# Design review of a minibinder against a Flavobacteriaceae DUF5675 protein

Target, a DUF5675 domain-containing protein from a Flavobacteriaceae bacterium: MLNVVIKRSYLPTCVMGKMEIDGLPFYTIERPWLDNTPFKSCIPEGDYVCKKYTSKRFPDVWEIEDVPGRTHILLHQGNFVEDVVGCIAVGLSVSDDSFMVKDSRLAFDSLRKMLPETFTLQIESAEIDTWL

Starting minibinder, 81 residues: QLTDEEKVDLAIQFTEQYFRGEITREQLYEKIRNRAGLSDRQYEELKEIMDAFIEGVNPRSFYSMSANFQLYGQLMDLFAQ

Predicted structure:
């Protein structure tokens, strides 16, 4: 099973992360950690199973399963921290002068071609904060 | 008789009215209770879900896929009890 690792850095206004898939870099944005509070906090570090979820309302995303104290957490398209309320959004790069990810639509189109229906996601702290 | 999905769609519409300042939080909860036909147990759980949502989500985030998927899913789970 493919294993994807997000190495995240905790910043005052958001959480920024890096992940690599088939040698290609992707960047993530999440909410700050706020005690795993629903709709406010990023999810806990740990190992998760992600499953492809598709419906008319929410086409072609991945759901992160079995998050402690949380439900319905997605890996999805979004550029700004306001686009995520506990979920994870993905971009191709980070902004030089704002805490955001860029080109999320193109990034997620790539993920739809590269990621299998089911994969494992490991979320851990980065050892060195390289986002600022 | 409304399907669970139709009940959730109404709940989301009422939540939009709340964020526009058209109804109070208490009116929002009562509208959902009445249209979804909630038991007392479901109504207490609704209040917990909606209190957390309203405290965590602002008007800009309300239309995000993140907020919509989480709220939609939690309300579908609640109404299916």
């Amino acid at each position: 099973m493919l294993n994807v690792v997000i190495k995240r850095s905790y910043l005052p206004t958001c959480v920024m992360g890096k992940m690599e898939i088939d040698g290609l870099p992707f960047y993530t944005i999440e909410r700050p950690w706020l005690d795993n509070t629903p709709f406010k906090s990023c999810i806990p570090e740990g190992d998760y199973v992600c499953k492809k979820y598709t419906s008319k309302r929410f086409p072609d995303v991945w759901e992160i399963e079995d998050v402690p104290g949380r439900t319905h957490i997605l890996l999805h398209q979004g550029n700004f921290v306001e686009d995520v309320v506990g979920c994870i959004a993905v971009g191709l790069s980070v902004s030089d002068d704002s805490f955001m990810v860029k080109d999320s639509r193109l990034a997620f189109d790539s993920l739809r071609k590269m990621l299998p229906e089911t994969f494992t996601l490991q979320i851990e702290s980065a050892e060195i904060d390289t986002w600022l | 008789q409304l399907t669970d999905e139709e009940k959730v769609d109404l709940a989301i519409q009422f939540t939009e009215q709340y964020f526009r300042g058209e109804i109070t939080r208490e009116q929002l909860y009562e509208k959902i209770r009445n249209r979804a036909g909630l038991s007392d147990r479901q109504y207490e759980e609704l209040k917990e879900i909606m209190d957390a949502f309203i405290e965590g989500v602002n008007p800009r985030s309300f239309y995000s896929m993140s907020a919509n998927f989480q709220l939609y899913g939690q309300l579908m789970d609640l109404f299916a009890q």

The site lay mostly on target loops and strands. Binder helix 4 set F69 among target Y53, F58, E63, H72 and L74, while its S66 and Q70 hydrogen-bonded to the backbone of target V85. Binder helix 3 and the following loop met target F39, and that loop also reached target R31, E82 and D83. Binder helix 1 formed salt bridges to target R57 through E5 and D9.

All structures and binding effects described here, however plausible, were computed rather than measured. Each mutant was compared with the parent sequence, meaning the best design up to that point, and every change was made in the binder.

## The binder loop and the target F39 patch

The first mutant, S61I, replaced a loop serine that hydrogen-bonded to target R31 and the backbone of target E82. It was predicted to destabilize the complex. Isoleucine rested against E82 without either bond, and binder R60 lost its own contact with E82. The missing hydroxyl was a likely cause, perhaps compounded by the added bulk.

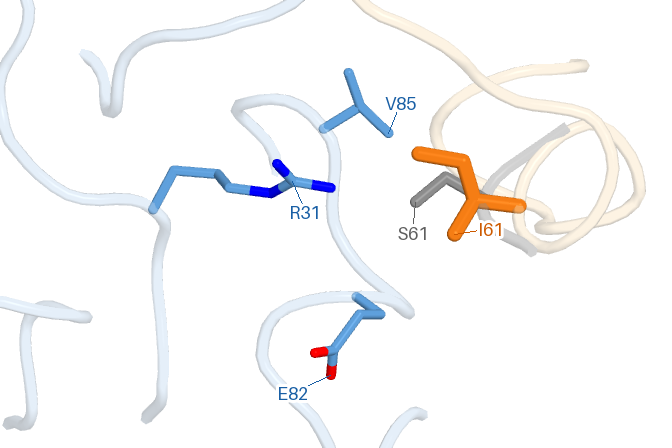
S61I, with the old side chain in gray, the new one in orange, and target R31, E82 and V85 in blue. Each close-up shows one of several predicted models, with close polar atoms joined by dashes; the text goes by what most predictions agree on, which may be fewer bonds.

F53S exchanged a helix 3 phenylalanine that lay against target F39 for serine. The change was expected to hurt. Serine still reached F39, and the binder backbone gained hydrogen bonds to target K40, but binder A52 and V57 both lost F39, and V57 also left target V85. The ring probably helped organize this hydrophobic cluster.

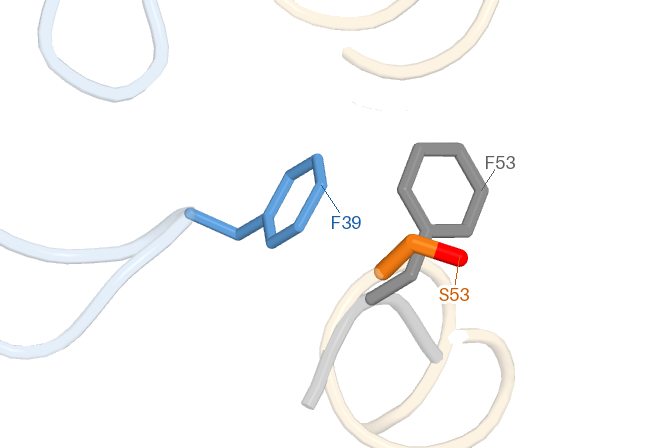
F53S beside target F39.

## Helix 4 at the center of the site

F69H put histidine in place of the ring surrounded by target Y53, F58, E63, H72 and L74. The mutant was predicted to be strongly deleterious, and it could not be placed reliably on the target. Histidine is aromatic but smaller and more polar, which presumably suited the nonpolar parts of this pocket poorly.

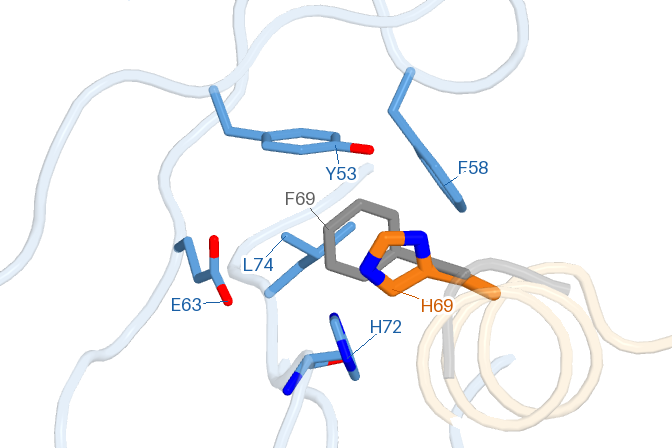
F69H among target Y53, F58, E63, H72 and L74.

Q70E altered a glutamine that touched target F39 and H72 and hydrogen-bonded to the target V85 backbone. This was expected to hurt binding. Glutamate kept F39, met target I73 and formed a salt bridge with target R70, but lost H72 and the backbone bond, while binder V57 lost its contacts. A carboxylate cannot donate a hydrogen bond as an amide can, and the new charge pair apparently did not compensate.

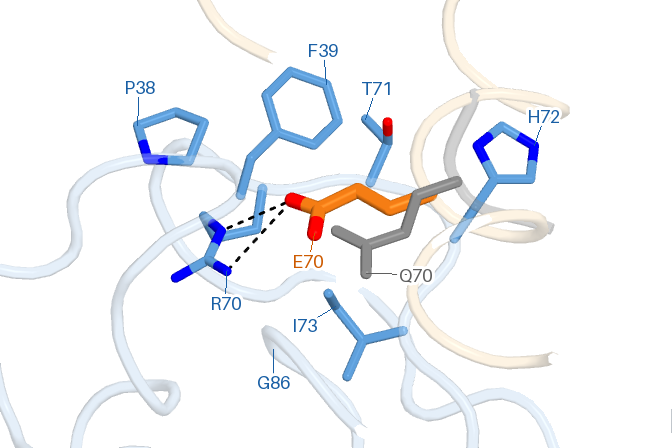
Binder Q70E near target F39, R70, H72 and I73.

Y72W enlarged a ring that leaned on target R57 and F58. The change was predicted to be neutral, so the parent sequence kept tyrosine. Tryptophan met the same two residues, suggesting that either flat ring could cover this surface.

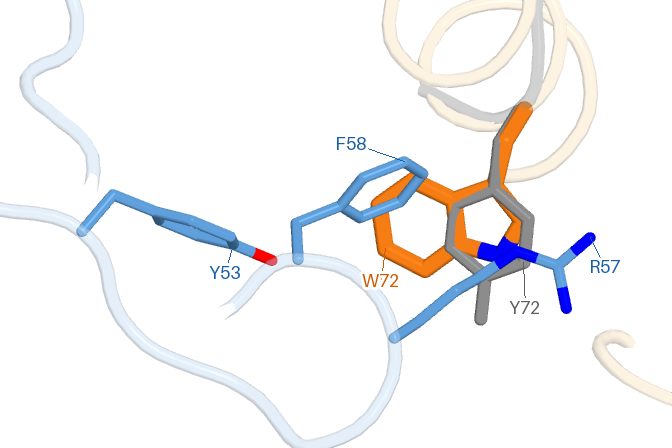
Y72W with target Y53, R57 and F58.

## Around the center and back to the F69 pocket

G21K added a lysine side chain at a loop glycine that had no lasting contact with the target. It was predicted to be beneficial and became part of the parent sequence. Lysine made no steady contact either, so the interface did not explain the gain. An effect on loop conformation or overall charge was possible.

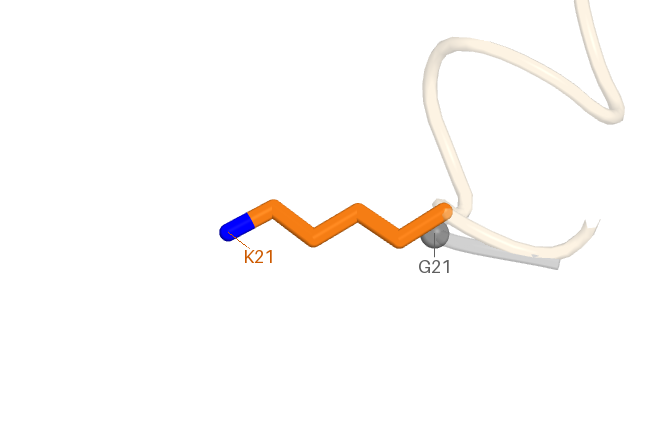
G21K, with no target residue close enough to be drawn.

D9W replaced a helix 1 aspartate that formed a salt bridge with target R57. It was predicted to destabilize the complex greatly, and no dependable binding arrangement emerged. Loss of the charge pair, the bulk of the indole, or both could have been responsible.

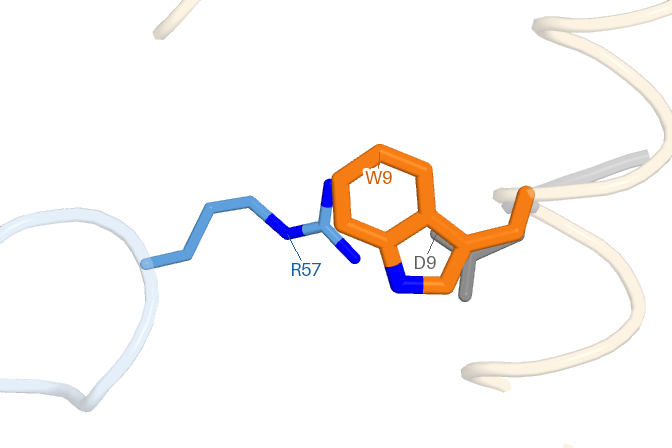
D9W laid onto the parent's pose, next to target R57.

V57F introduced a ring where a loop valine nestled against target F39 and V85. The change was expected to hurt badly. The mutant's position on the target was uncertain, leaving no contacts to interpret, but phenylalanine may have been too large for the space that valine filled.

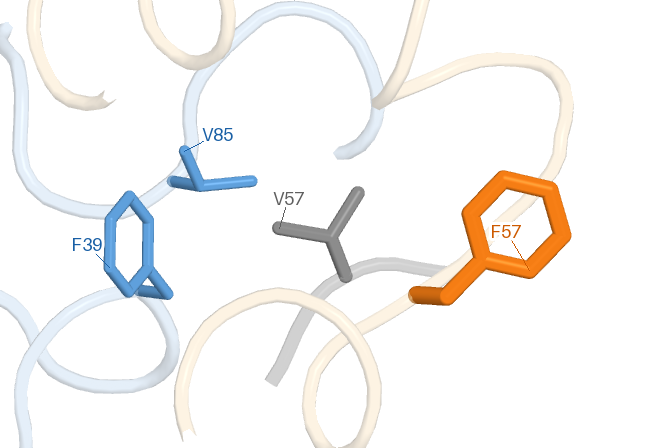
V57F with target F39 and V85.

F53Y and E55D came together in helix 3, where binder F53 contacted target F39 and binder E55 grazed target K40. The pair was predicted to be strongly deleterious. Both new residues kept those contacts, and binder Q74 settled against F39, so the contacts offered no explanation. Neither the added hydroxyl nor the shorter acid could be blamed alone.

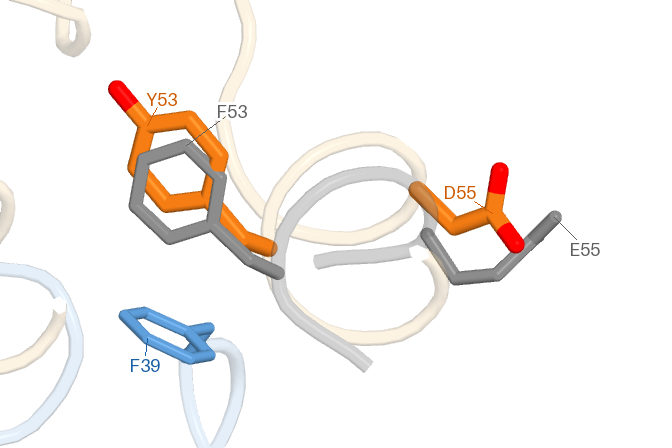
F53Y and E55D, with target F39.

F69D placed an acid at the position enclosed by target Y53, F58, E63, H72 and L74. It was predicted to destabilize the complex severely and gave no trustworthy placement. Aspartate removed the ring and would have brought a negative charge near E63. Together with the histidine mutant, this suggested that the pocket needed a large nonpolar side chain.

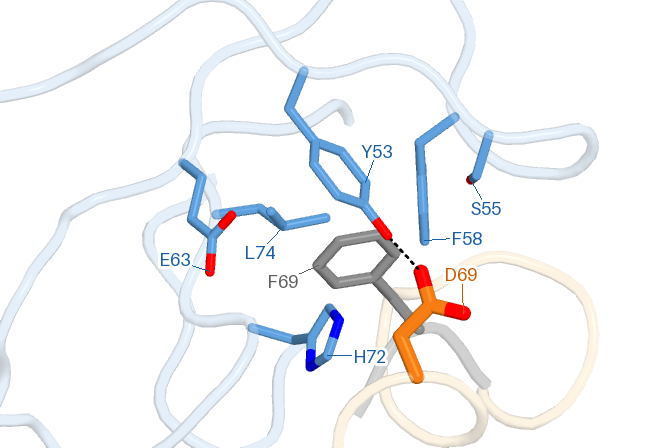
F69D among target Y53, S55, F58, E63, H72 and L74.

## The flanks of helix 4 and the preceding loop

Q74M changed a helix 4 glutamine that only brushed target F39, T71 and H72. It was expected to help and was carried forward alongside G21K. Methionine made a firmer contact with F39, probably because its flexible, nonpolar side chain fitted against the ring better than an amide did.

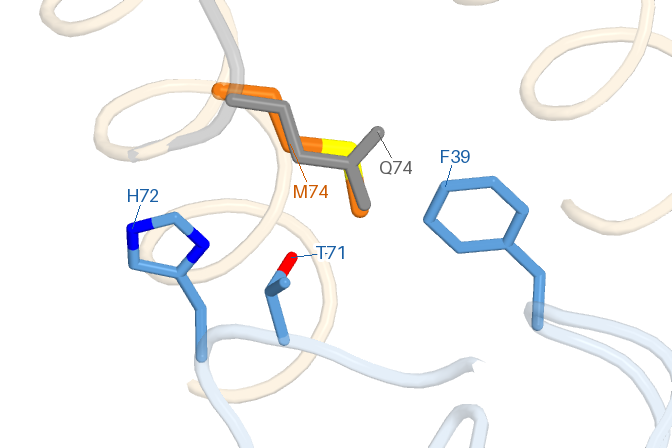
Q74M near target F39, T71 and H72.

M65I and M76L replaced two helix 4 methionines. Binder M65 had touched target F58, L74 and H76, whereas binder M76 had no persistent partner on the target. The double mutant was predicted to stabilize the complex and became the parent sequence. Isoleucine retained only H76, and leucine gained no target contact. Stiffer side chains or better packing within the binder might have contributed, but the contacts did not account for the gain, and neither change was tested alone.

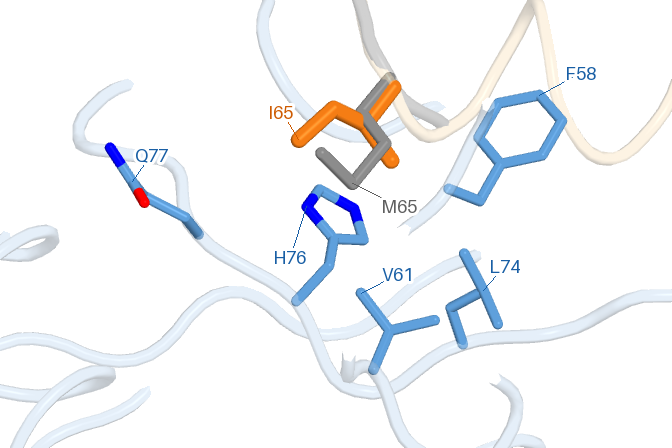
M65I with target F58, V61, L74, H76 and Q77.

P59A replaced a loop proline that made no sustained contact with the target. It was expected to hurt considerably. Alanine also stayed clear of the target, while binder V57 lost target F39 and binder Q70 picked up target I73. Proline restricts the backbone, so it may have held the neighboring contact residues in position.

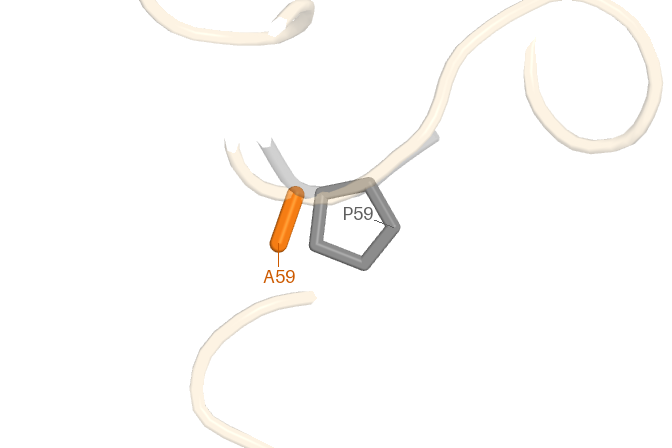
P59A, with no target residue near enough to show.

S61A removed the hydroxyl from the serine bonded to target R31 and the target E82 backbone. The mutant was predicted to be deleterious. Alanine lost both bonds and only skimmed target E82, D83 and V85. Since small and bulky nonpolar replacements both fared worse, lost hydrogen bonding was a likelier common cause than crowding.

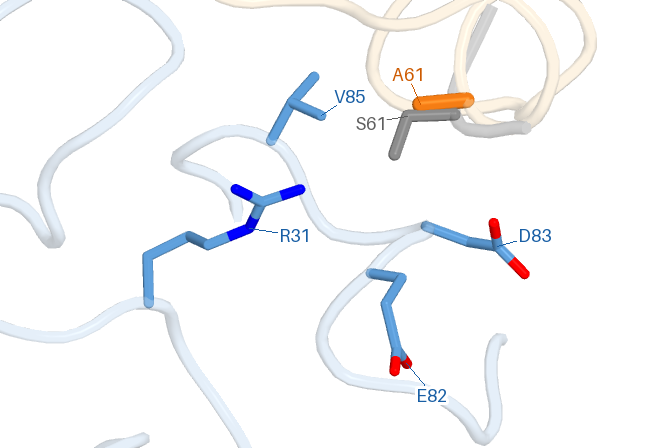
S61A with target R31, E82, D83 and V85.

## The target R57 and F39 sides of the site

L10Y put tyrosine at a helix 1 position without a regular target contact. It was predicted to be neutral and was not retained. Tyrosine did not engage the target either. Binder R60 gained a salt bridge with target E82, without evident benefit.

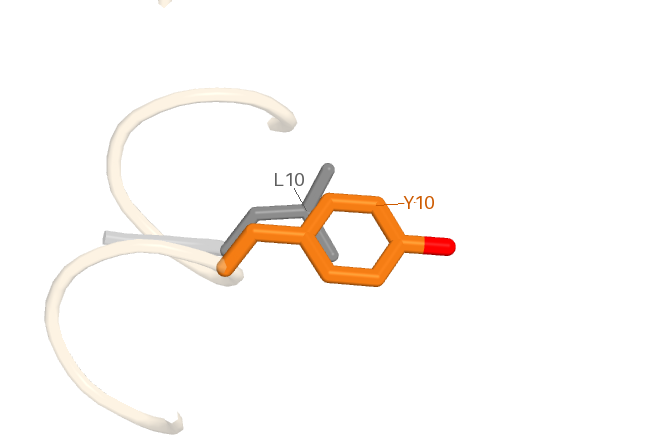
L10Y, with no target residue within drawing range.

A52V enlarged a helix 3 alanine that sat against target F39. The change was predicted to destabilize the complex. Valine still touched F39, so the contacts gave no clear reason. Its branched side chain may have crowded the cluster or suited the helix less well.

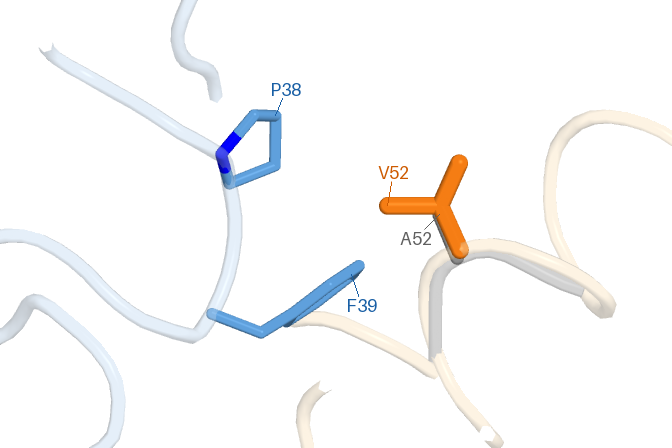
A52V beside target P38 and F39.

Q70E was tried again on the updated parent sequence, where the glutamine still touched target F39 and H72 and bonded to the target V85 backbone. This time it was predicted to be strongly deleterious. Glutamate kept F39, hydrogen-bonded to its backbone and paired with target R70, but the binder shifted. Despite new contacts from helix 4, binder V57 lost both partners and binder S61 lost target R31. Both glutamate mutants suggested that the amide's bond to V85 helped align the interface.

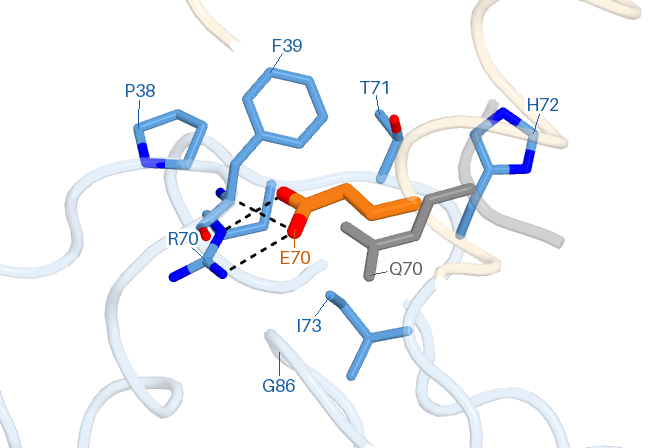
Binder Q70E in the updated parent, near target F39, R70, H72 and I73.

I12A and Y72K together altered a helix 1 isoleucine in glancing contact with target R57 and the tyrosine lying against target R57 and F58. The combination was expected to hurt greatly, and its binding mode could not be established. Lysine would have removed a ring and set a positive charge near R57, while alanine might have loosened the binder's own packing. The two effects could not be separated.

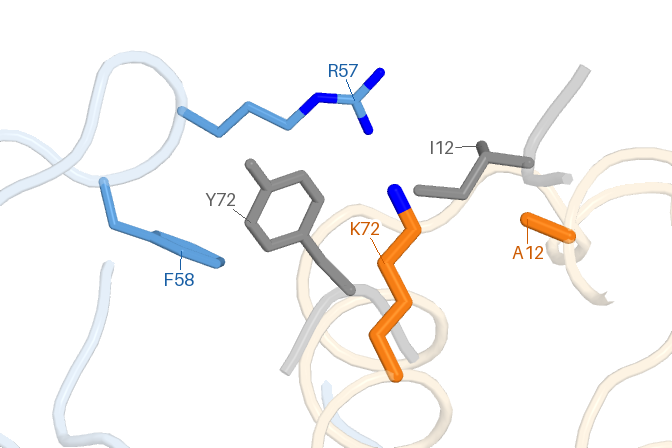
Y72K and I12A, with target R57 and F58.

## The interface as a whole

The best design carried G21K, M65I, Q74M and M76L. It was predicted to be far better than the starting minibinder, and its interface was modelled with confidence.

Final sequence: QLTDEEKVDLAIQFTEQYFRKEITREQLYEKIRNRAGLSDRQYEELKEIMDAFIEGVNPRSFYSISANFQLYGMLLDLFAQ

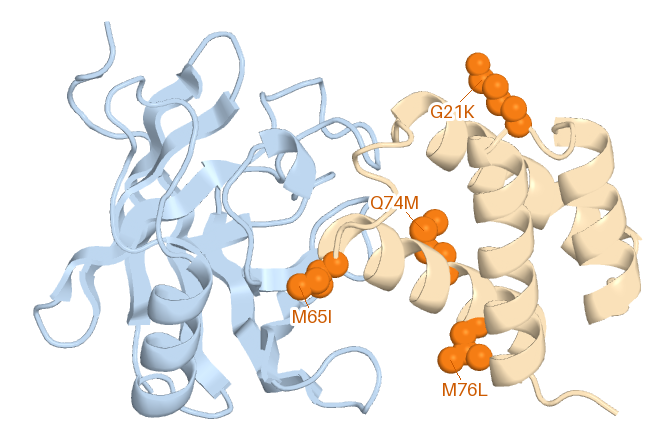
The final complex, with the target in pale blue, the binder in pale orange and the side chains that differ from the start as orange spheres.

The predictions favored a binder with phenylalanine at position 69, in the pocket around target Y53, F58 and L74, and either tyrosine or tryptophan at 72. Around target F39 they favored a closely fitted nonpolar cluster on the binder: small A52, aromatic F53, compact V57 and flexible M74. Isoleucine at 65 and leucine at 76 were supported only as a pair.

The preferred polar contacts were binder S61 with target R31 and E82, a neutral amide at binder 70 with the target V85 backbone, and an acid at binder 9 facing target R57. Binder S66 also bonded to V85 but was never varied. Away from direct contact, the predictions favored binder P59 and K21.

The changes to avoid, by the same predictions, were polar or charged residues at binder position 69, extra bulk at 52 or 57, serine at 53, loss of the hydroxyl at 61, and glutamate at 70, even though it offered a new salt bridge.